The target was prefoldin subunit 2 from Chlorophyta: MSAEKSPAAGNEQAIVQHFQAMRQEVGQIWTKIGELDMERSEHVLVLNAISPLAADRKCFRLIGGVLVERTVGEVLPAVTRNKEGLEQVIAKLTEQLEAKKKDMAEFQTKYNIRIKGEDGQDQQVASSSKAPQGVLVQ

The starting binder was a 118-residue nanobody: QVQLQESGGGLVQAGGSLRLSCAASGTIDSDSIMGWYRQAPGKEREFVATITSDGSTNYADSVKGRFTISRDNAKNTVYLQMNSLKPEDTAVYYCAVVPLDDPIKIYWGQGTQVTVSS

In silico complex, binder last:
């Protein structure tokens, strides 16, 4: 895949803006994964509580102000399916996150972008084939 | 809406004992499951023990034989007796109510720190 989908060389303002947009997108995906992972974890904790109960044990649902009788045998599979659905979405977002991080790292290397204050991180700017002039991002 | 208040956490040496308690206010569902979960730094919150209103208990394998959960339905209070404590039991312990009328929703307490020193 070509790495040259962004502003022309020498336009530092456009380069910085694009890189910052990439950082923002990575952050948004990361945040969403975290939210979904918290939800998935809560489903696991619910399953721990109800899975040892007899399948015919009565449960109730409050639907529109009316208690509707259910059983553990009905609820347990539904909670399990919801958890599995969350796992699948998290897996897809994780793949997207890794792809975006890779794209961002390639962009950072191509334009010799240095992040102010970052030290010893995987995001250290690698040298490009250009002159030593880099772009500093805060 | 259920409000939960834990107490009984603290610092204890390995091999020691602690007793946690948690009082629930505003509890409505008589069939709610009460229980204890714990979370060590950097780890997911994990199941420790649960108890139904009729007294049926369930324990995580890591605490069986050492921890005992009990419940006072008249006081809406759940207890966790923790014996033979190990450093790996160090965590924030959370009281929980799992309502059977909406089992996806867990009500959580604020947590109480248990620290087991070797």
């Amino acid at each position: 895949m070509s790495a040259e989908k962004s502003p022309a060389a020498g336009n530092e303002q456009a380069i910085v803006q694009h890189f910052q947009a990439m950082r923002q997108e990575v952050g948004q995906i990361w945040t969403k994964i975290g939210e979904l992972d918290m939800e998935r974890s809560e489903h696991v904790l619910v399953l721990n509580a109800i899975s040892p109960l007899a399948a015919d044990r009565k449960c109730f649902r409050l639907i529109g102000g009316v208690l509707v009788e259910r059983t553990v045998g009905e609820v347990l599979p539904a909670v399990t399916r919801n958890k599995e659905g969350l796992e699948q979405v998290i897996a897809k977002l994780t793949e997207q996150l890794e792809a975006k991080k890779k794209d961002m790292a390639e962009f950072q290397t191509k334009y010799n972008i240095r992040i102010k204050g970052e030290d010893g991180q995987d995001q250290q700017v690698a040298s490009s084939s250009k002159a030593p002039q880099g772009v500093l991002v805060q | 809406q259920v409000q939960l208040q834990e107490s009984g956490g603290g610092l204890v040496q390995a091999g020691g004992s602690l007793r946690l308690s948690c009082a629930a206010s505003g509890t409505i569902d008589s069939d709610s499951i009460m229980g204890w979960y714990r979370q060590a730094p950097g780890k997911e919150r994990e199941f420790v023990a649960t108890i139904t209103s009729d007294g049926s208990t369930n324990y995580a394998d890591s605490v069986k034989g050492r921890f005992t959960i009990s419940r006072d339905n008249a006081k809406n209070t759940v207890y966790l007796q923790m014996n033979s404590l190990k450093p790996e039991d160090t965590a924030v312990y959370y009281c929980a109510v799992v309502p059977l009328d909406d089992p996806i929703k867990i009500y959580w307490g604020q947590g109480t720190q248990v620290t087991v020193s070797s």

Residues are numbered sequentially along each chain, with no antibody scheme. Every structure and outcome here came from prediction, and nothing was measured.

The site combined a helical surface with a neighbouring strand. The binder's framework residues Y37, R45 and W108 gathered around target L45, while its I33, T50 and V98 covered target A49. From CDR3, I106 lay against the same helix, and L100 made a backbone hydrogen bond to target F60 in the strand. This design was the first reference, the running best against which each variant was judged.

## Round 1: N58V/D101V/I106H

N58V/D101V/I106H ranked far lower than the reference. Binder N58 had rested on target P52, D101 on target F60, and I106 on target E42, L45 and V46. The variant had no reliable predicted placement. A polar histidine may have suited the greasy helix poorly, but its effect could not be separated from the others.

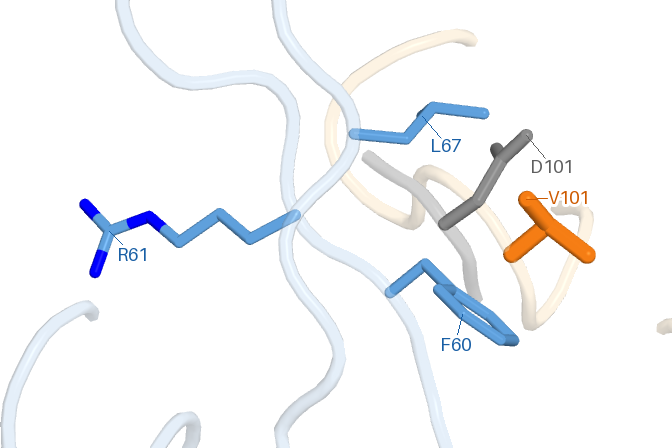
D101V beside target F60, R61 and L67, with the old side chain gray, the new one orange and the target residues blue. Here and below, any dashes link polar atoms that lie close in one sampled model; the discussion ignores those that don't recur across predictions.

## Round 2: T52S/S53G/V98F

The T52S/S53G/V98F variant also ranked far lower. Binder T52 and S53 had only grazed the target near R57, whereas V98 sat directly on target A49. No convincing complex emerged. Phenylalanine may have been too bulky for that close approach, though the CDR2 mutations could also have contributed.

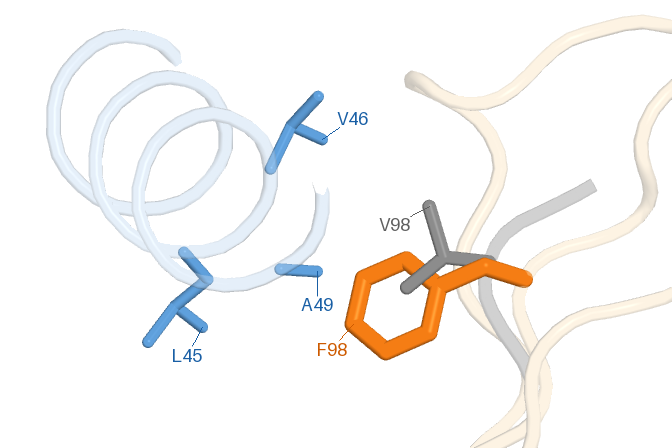
V98F with target L45, V46 and A49.

## Round 3: D54G/D101E/I106L

D54G/D101E/I106L ranked about level with the reference and was not kept. Glycine removed the binder's salt bridge to target R57, while E101 still lay on target F60 and L106 covered the same helix residues as isoleucine. Binder I33 and I104 picked up target L53 and V46, respectively. Either the salt bridge mattered little or the other changes offset its loss.

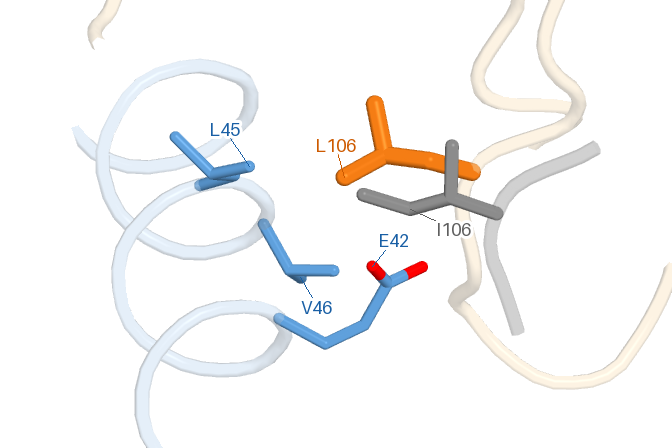
I106L with target E42, L45 and V46.

## Round 4: I33Y/N58L/P103L

With I33Y/N58L/P103L, the design ranked far lower. Binder I33 had fitted against target A49 and I50, N58 had met target P52, and P103 had skimmed target V46 and V75. The variant could not be placed with confidence. Crowding by tyrosine and a looser CDR3 without its proline were both plausible causes.

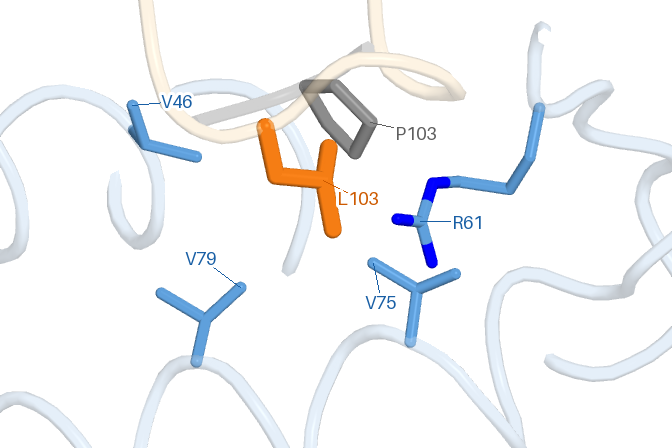
P103L, overlaid on the earlier design's pose, with target V46, R61, V75 and V79.

## Round 5: I104P

I104P ranked far higher and became the reference. Isoleucine at this CDR3 position had only brushed target E42, V46 and V79. Proline settled onto V46, V75 and V79, a hydrophobic patch on the target's helices.

Binder D102 also gained a backbone hydrogen bond to target F60 and contact with R61. Binder I33 reached target L53, although I106 let go of target E42. Because proline's ring restricts the backbone, it probably both filled the patch and shaped the loop for pairing with the strand.

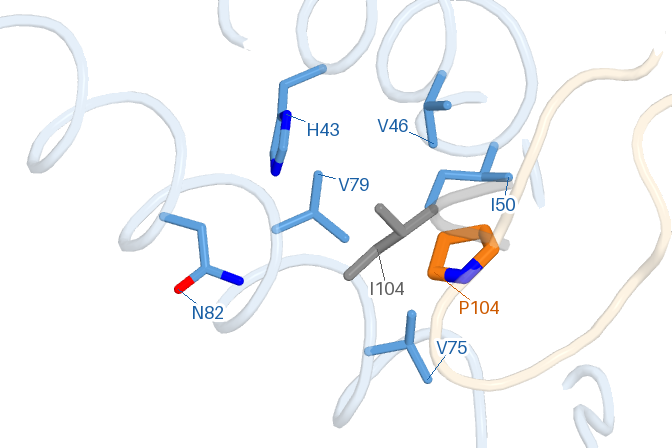
I104P among target residues including V46, V75 and V79.

## Round 6: D102W

D102W ranked lower than the new reference. The binder's aspartate had formed salt bridges with target R61 and R70. Tryptophan gave these up while reaching target A78 and V79 and adding a backbone bond to L62, and binder P104 slipped off target V75. The added hydrophobic contact apparently did not repay those losses.

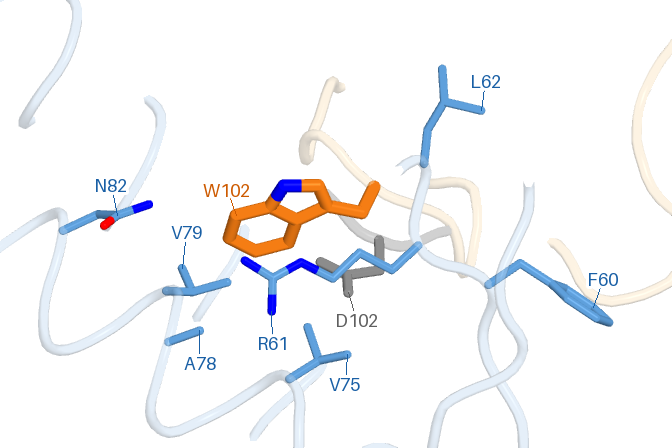
D102W with target residues including F60, R61, L62, A78 and V79.

## Round 7: V98I/P99R/P104I

V98I/P99R/P104I ranked far lower. Back as isoleucine, binder position 104 held V46 but lost the rest of the target's valine patch. I98 scarcely reached target A49, R99 found no lasting partner, and binder I33 and R45 lost packing too. Undoing the proline likely explained much of the drop, given round 5.

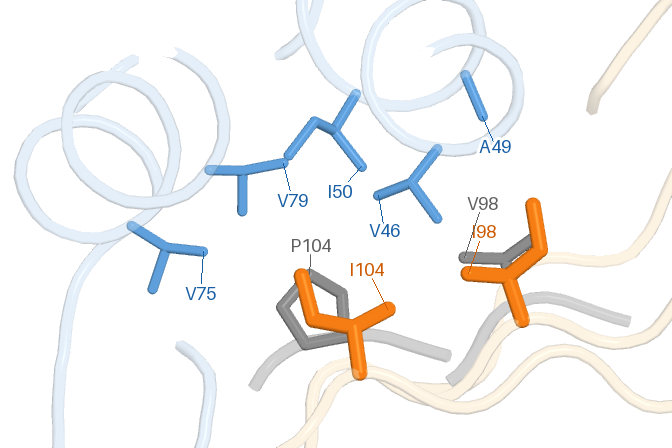
P104I and V98I with target V46, A49, I50, V75 and V79.

## Round 8: T50E/L100P/P103I

The combination T50E/L100P/P103I ranked far lower, with no dependable pose. Binder T50 had touched target A49, L100 had bonded to the backbone of target F60, and P103 had made little contact. Proline lacks an amide hydrogen and can disrupt strand pairing, while glutamate would bring charge to a nonpolar spot. Either might have hurt.

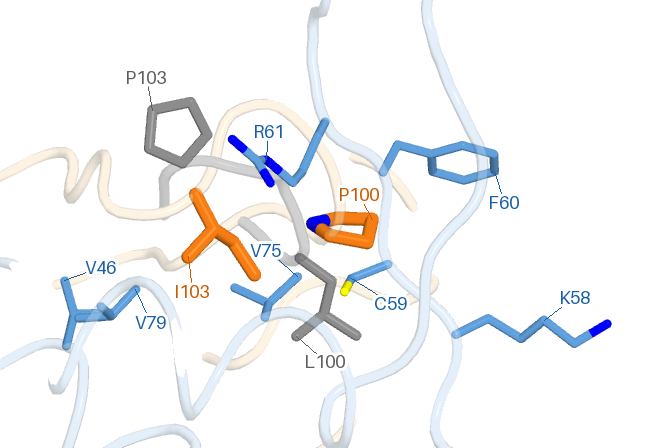
L100P and P103I with target residues including C59, F60 and R61.

## Round 9: P104Q

On its own, P104Q ranked far lower. Glutamine stayed on target V79 but left V46 and V75. Binder I106 regained target E42, yet D102 lost its backbone bond to target F60 and its packing against R61 and R70. This supported the idea that proline organised the neighbouring loop as well as covering the valines.

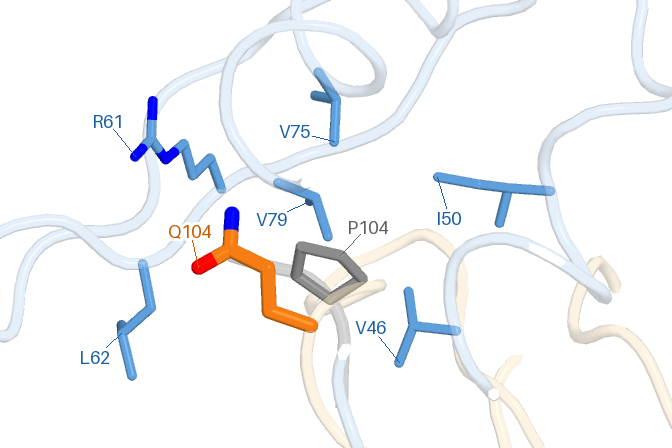
P104Q with target residues including V46, R61, V75 and V79.

## Round 10: L100S

L100S left the ranking essentially unchanged, and the reference stayed. Serine shed leucine's contacts with target L53, R57 and C59 but preserved the backbone bond to F60. Meanwhile, binder D31 gained a backbone hydrogen bond to target R57, and D102 met target C59. The backbone at position 100 seemed to matter more than its side chain.

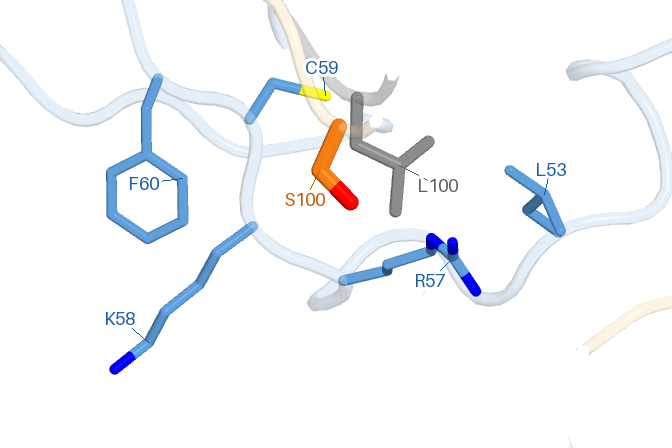
L100S with target L53, R57, K58, C59 and F60.

## Round 11: T52Q/D101M/I106L

T52Q/D101M/I106L ranked higher and was carried forward with I104P as the reference. Where threonine had hardly reached, the longer Q52 lay against target L53 and hydrogen-bonded to R57. Binder M101 turned a glancing contact into packing on target F60, a natural partner for methionine. L106 kept target L45 and V46 and added E42, and binder I33 gained target I50. No single mutation could be credited, and I106L had already appeared in a neutral combination.

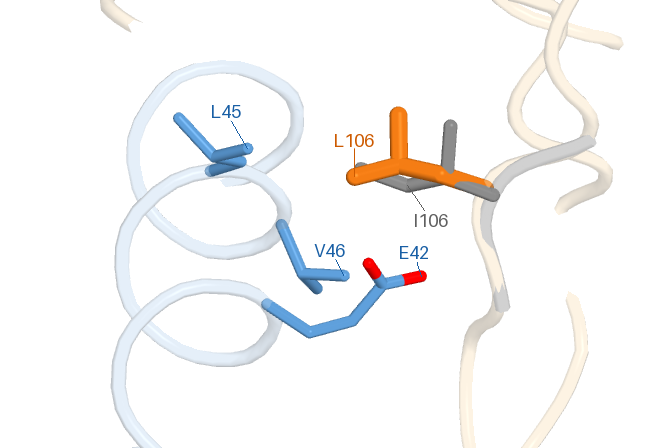
I106L beside target E42, L45 and V46.

## Round 12: L100I/P104L/L106K

Against this reference, L100I/P104L/L106K ranked far lower and yielded no trustworthy complex. The mutations altered the binder residue paired with target F60, removed the proline from the valine patch, and put a charge where leucine had covered target L45 and V46. Earlier rounds made the lost proline a likely contributor.

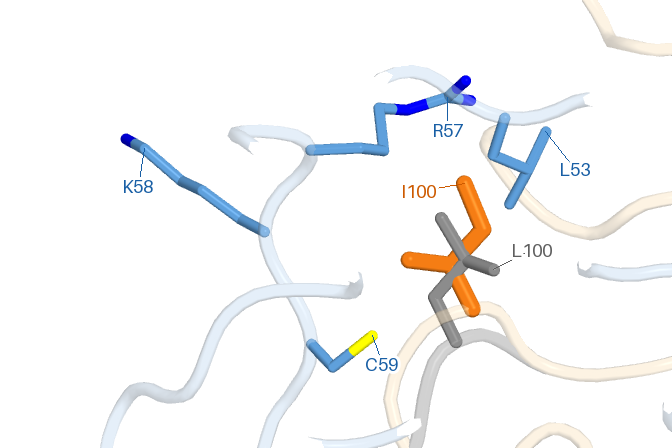
L100I, overlaid on the earlier design's pose, with target L53, R57, K58 and C59.

## Round 13: Q52Y/L100W/L106R

Q52Y/L100W/L106R likewise ranked far lower. Binder Q52 and L100 had both contacted target R57, so two aromatic replacements may have crowded that corner. Arginine at 106 may have suited target L45 and V46 poorly, despite the nearby E42. With the variant's placement uncertain, these remained guesses.

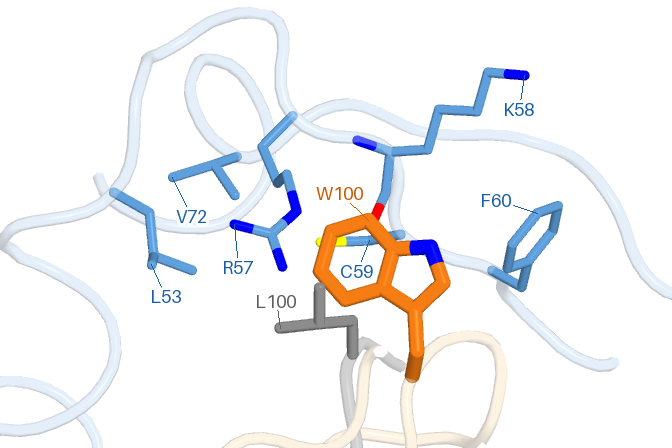
L100W, overlaid on the earlier design's pose, with target residues including L53, R57, C59 and F60.

## Round 14: I33M

The single mutation I33M ranked lower. In CDR1, methionine retained target A49 and L53 but lost I50. Farther away, binder D102 lost its salt bridge to target R70, and P104 traded target V75 for H43. New hydrogen bonds to target L62 and E42 evidently did not compensate. Branched isoleucine may have seated the whole binder better than flexible methionine.

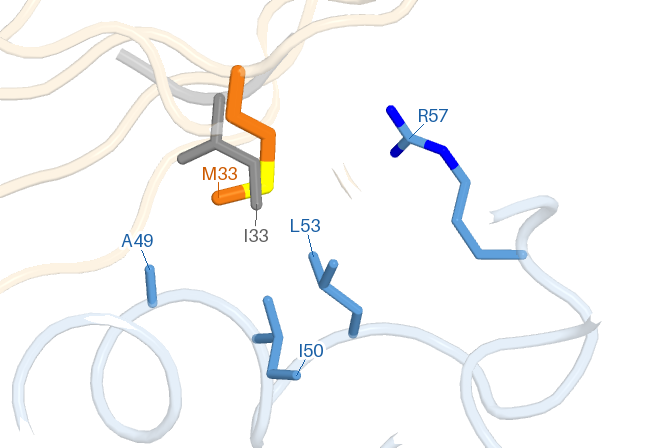
I33M with target A49, I50, L53 and R57.

## Round 15: D31G/L100I/D102S

D31G/L100I/D102S ranked far lower. Binder D31 had formed a salt bridge with target R57, and D102 with target R61 and R70. Their replacements offered only backbone hydrogen bonds, and binder P104 again left target V75. Since I100 preserved leucine's contacts, the missing charges were the likelier cause, though neither was isolated here.

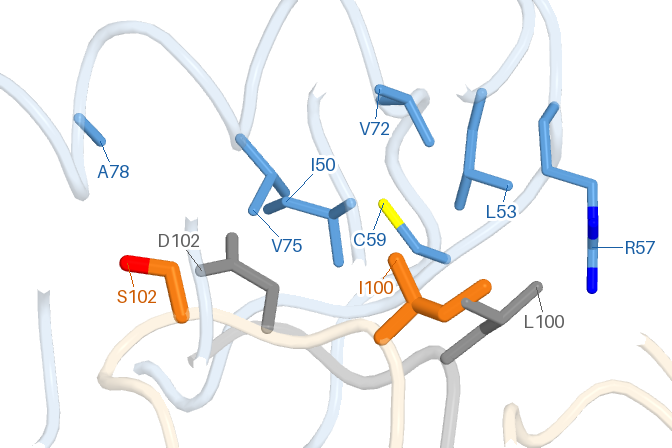
D102S and L100I with target residues including L53, R57, C59 and V75.

## Round 16: D31E

D31E ranked about the same as the reference and was not adopted. Glutamate maintained the salt bridge to target R57 and added a backbone hydrogen bond to it. Either acidic side chain appeared to serve at this binder position.

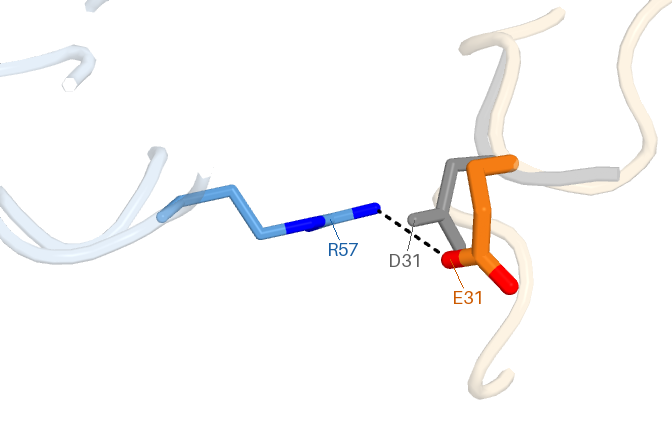
D31E with target R57.

## What the predictions favored

The best design came from round 11, carried T52Q/D101M/I104P/I106L and ranked far higher than the start: QVQLQESGGGLVQAGGSLRLSCAASGTIDSDSIMGWYRQAPGKEREFVATIQSDGSTNYADSVKGRFTISRDNAKNTVYLQMNSLKPEDTAVYYCAVVPLMDPPKLYWGQGTQVTVSS

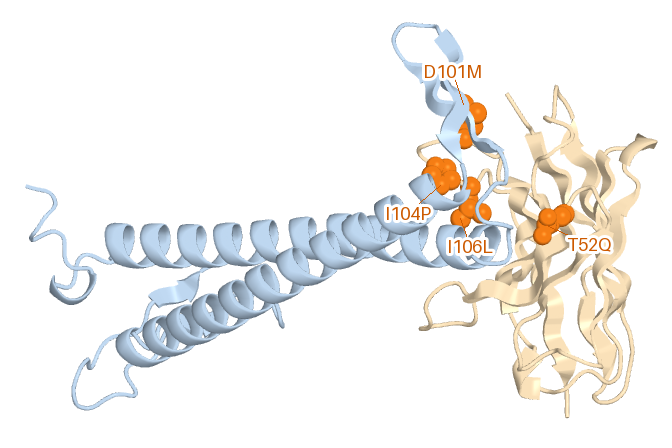
The whole final complex, with the target pale blue, the binder pale orange and the side chains that differ from the start as orange spheres.

Above all, the predictions favored proline at binder position 104, against target V46, V75 and V79, with the backbones of binder residues 100 and 102 bonded to target F60. They also favored acidic partners for the target's arginines: aspartate at 102 for R61 and R70, and aspartate or glutamate at 31 for R57. Position 100 accepted leucine or serine.

Along the helix, the preference was for compact hydrophobic residues: isoleucine at binder position 33, valine at 98, and leucine or isoleucine at 106, beside the unchanged framework around target L45. Binder Q52 and M101 were favored as part of a group with L106.

The clearest things to avoid were replacing binder P104, trading D102's charge for bulk, and swapping I33 for methionine. Aromatic residues at 33, 98 or 100 and basic residues at 106 appeared only in combinations that ranked far lower, so their individual cost to predicted binding remained uncertain.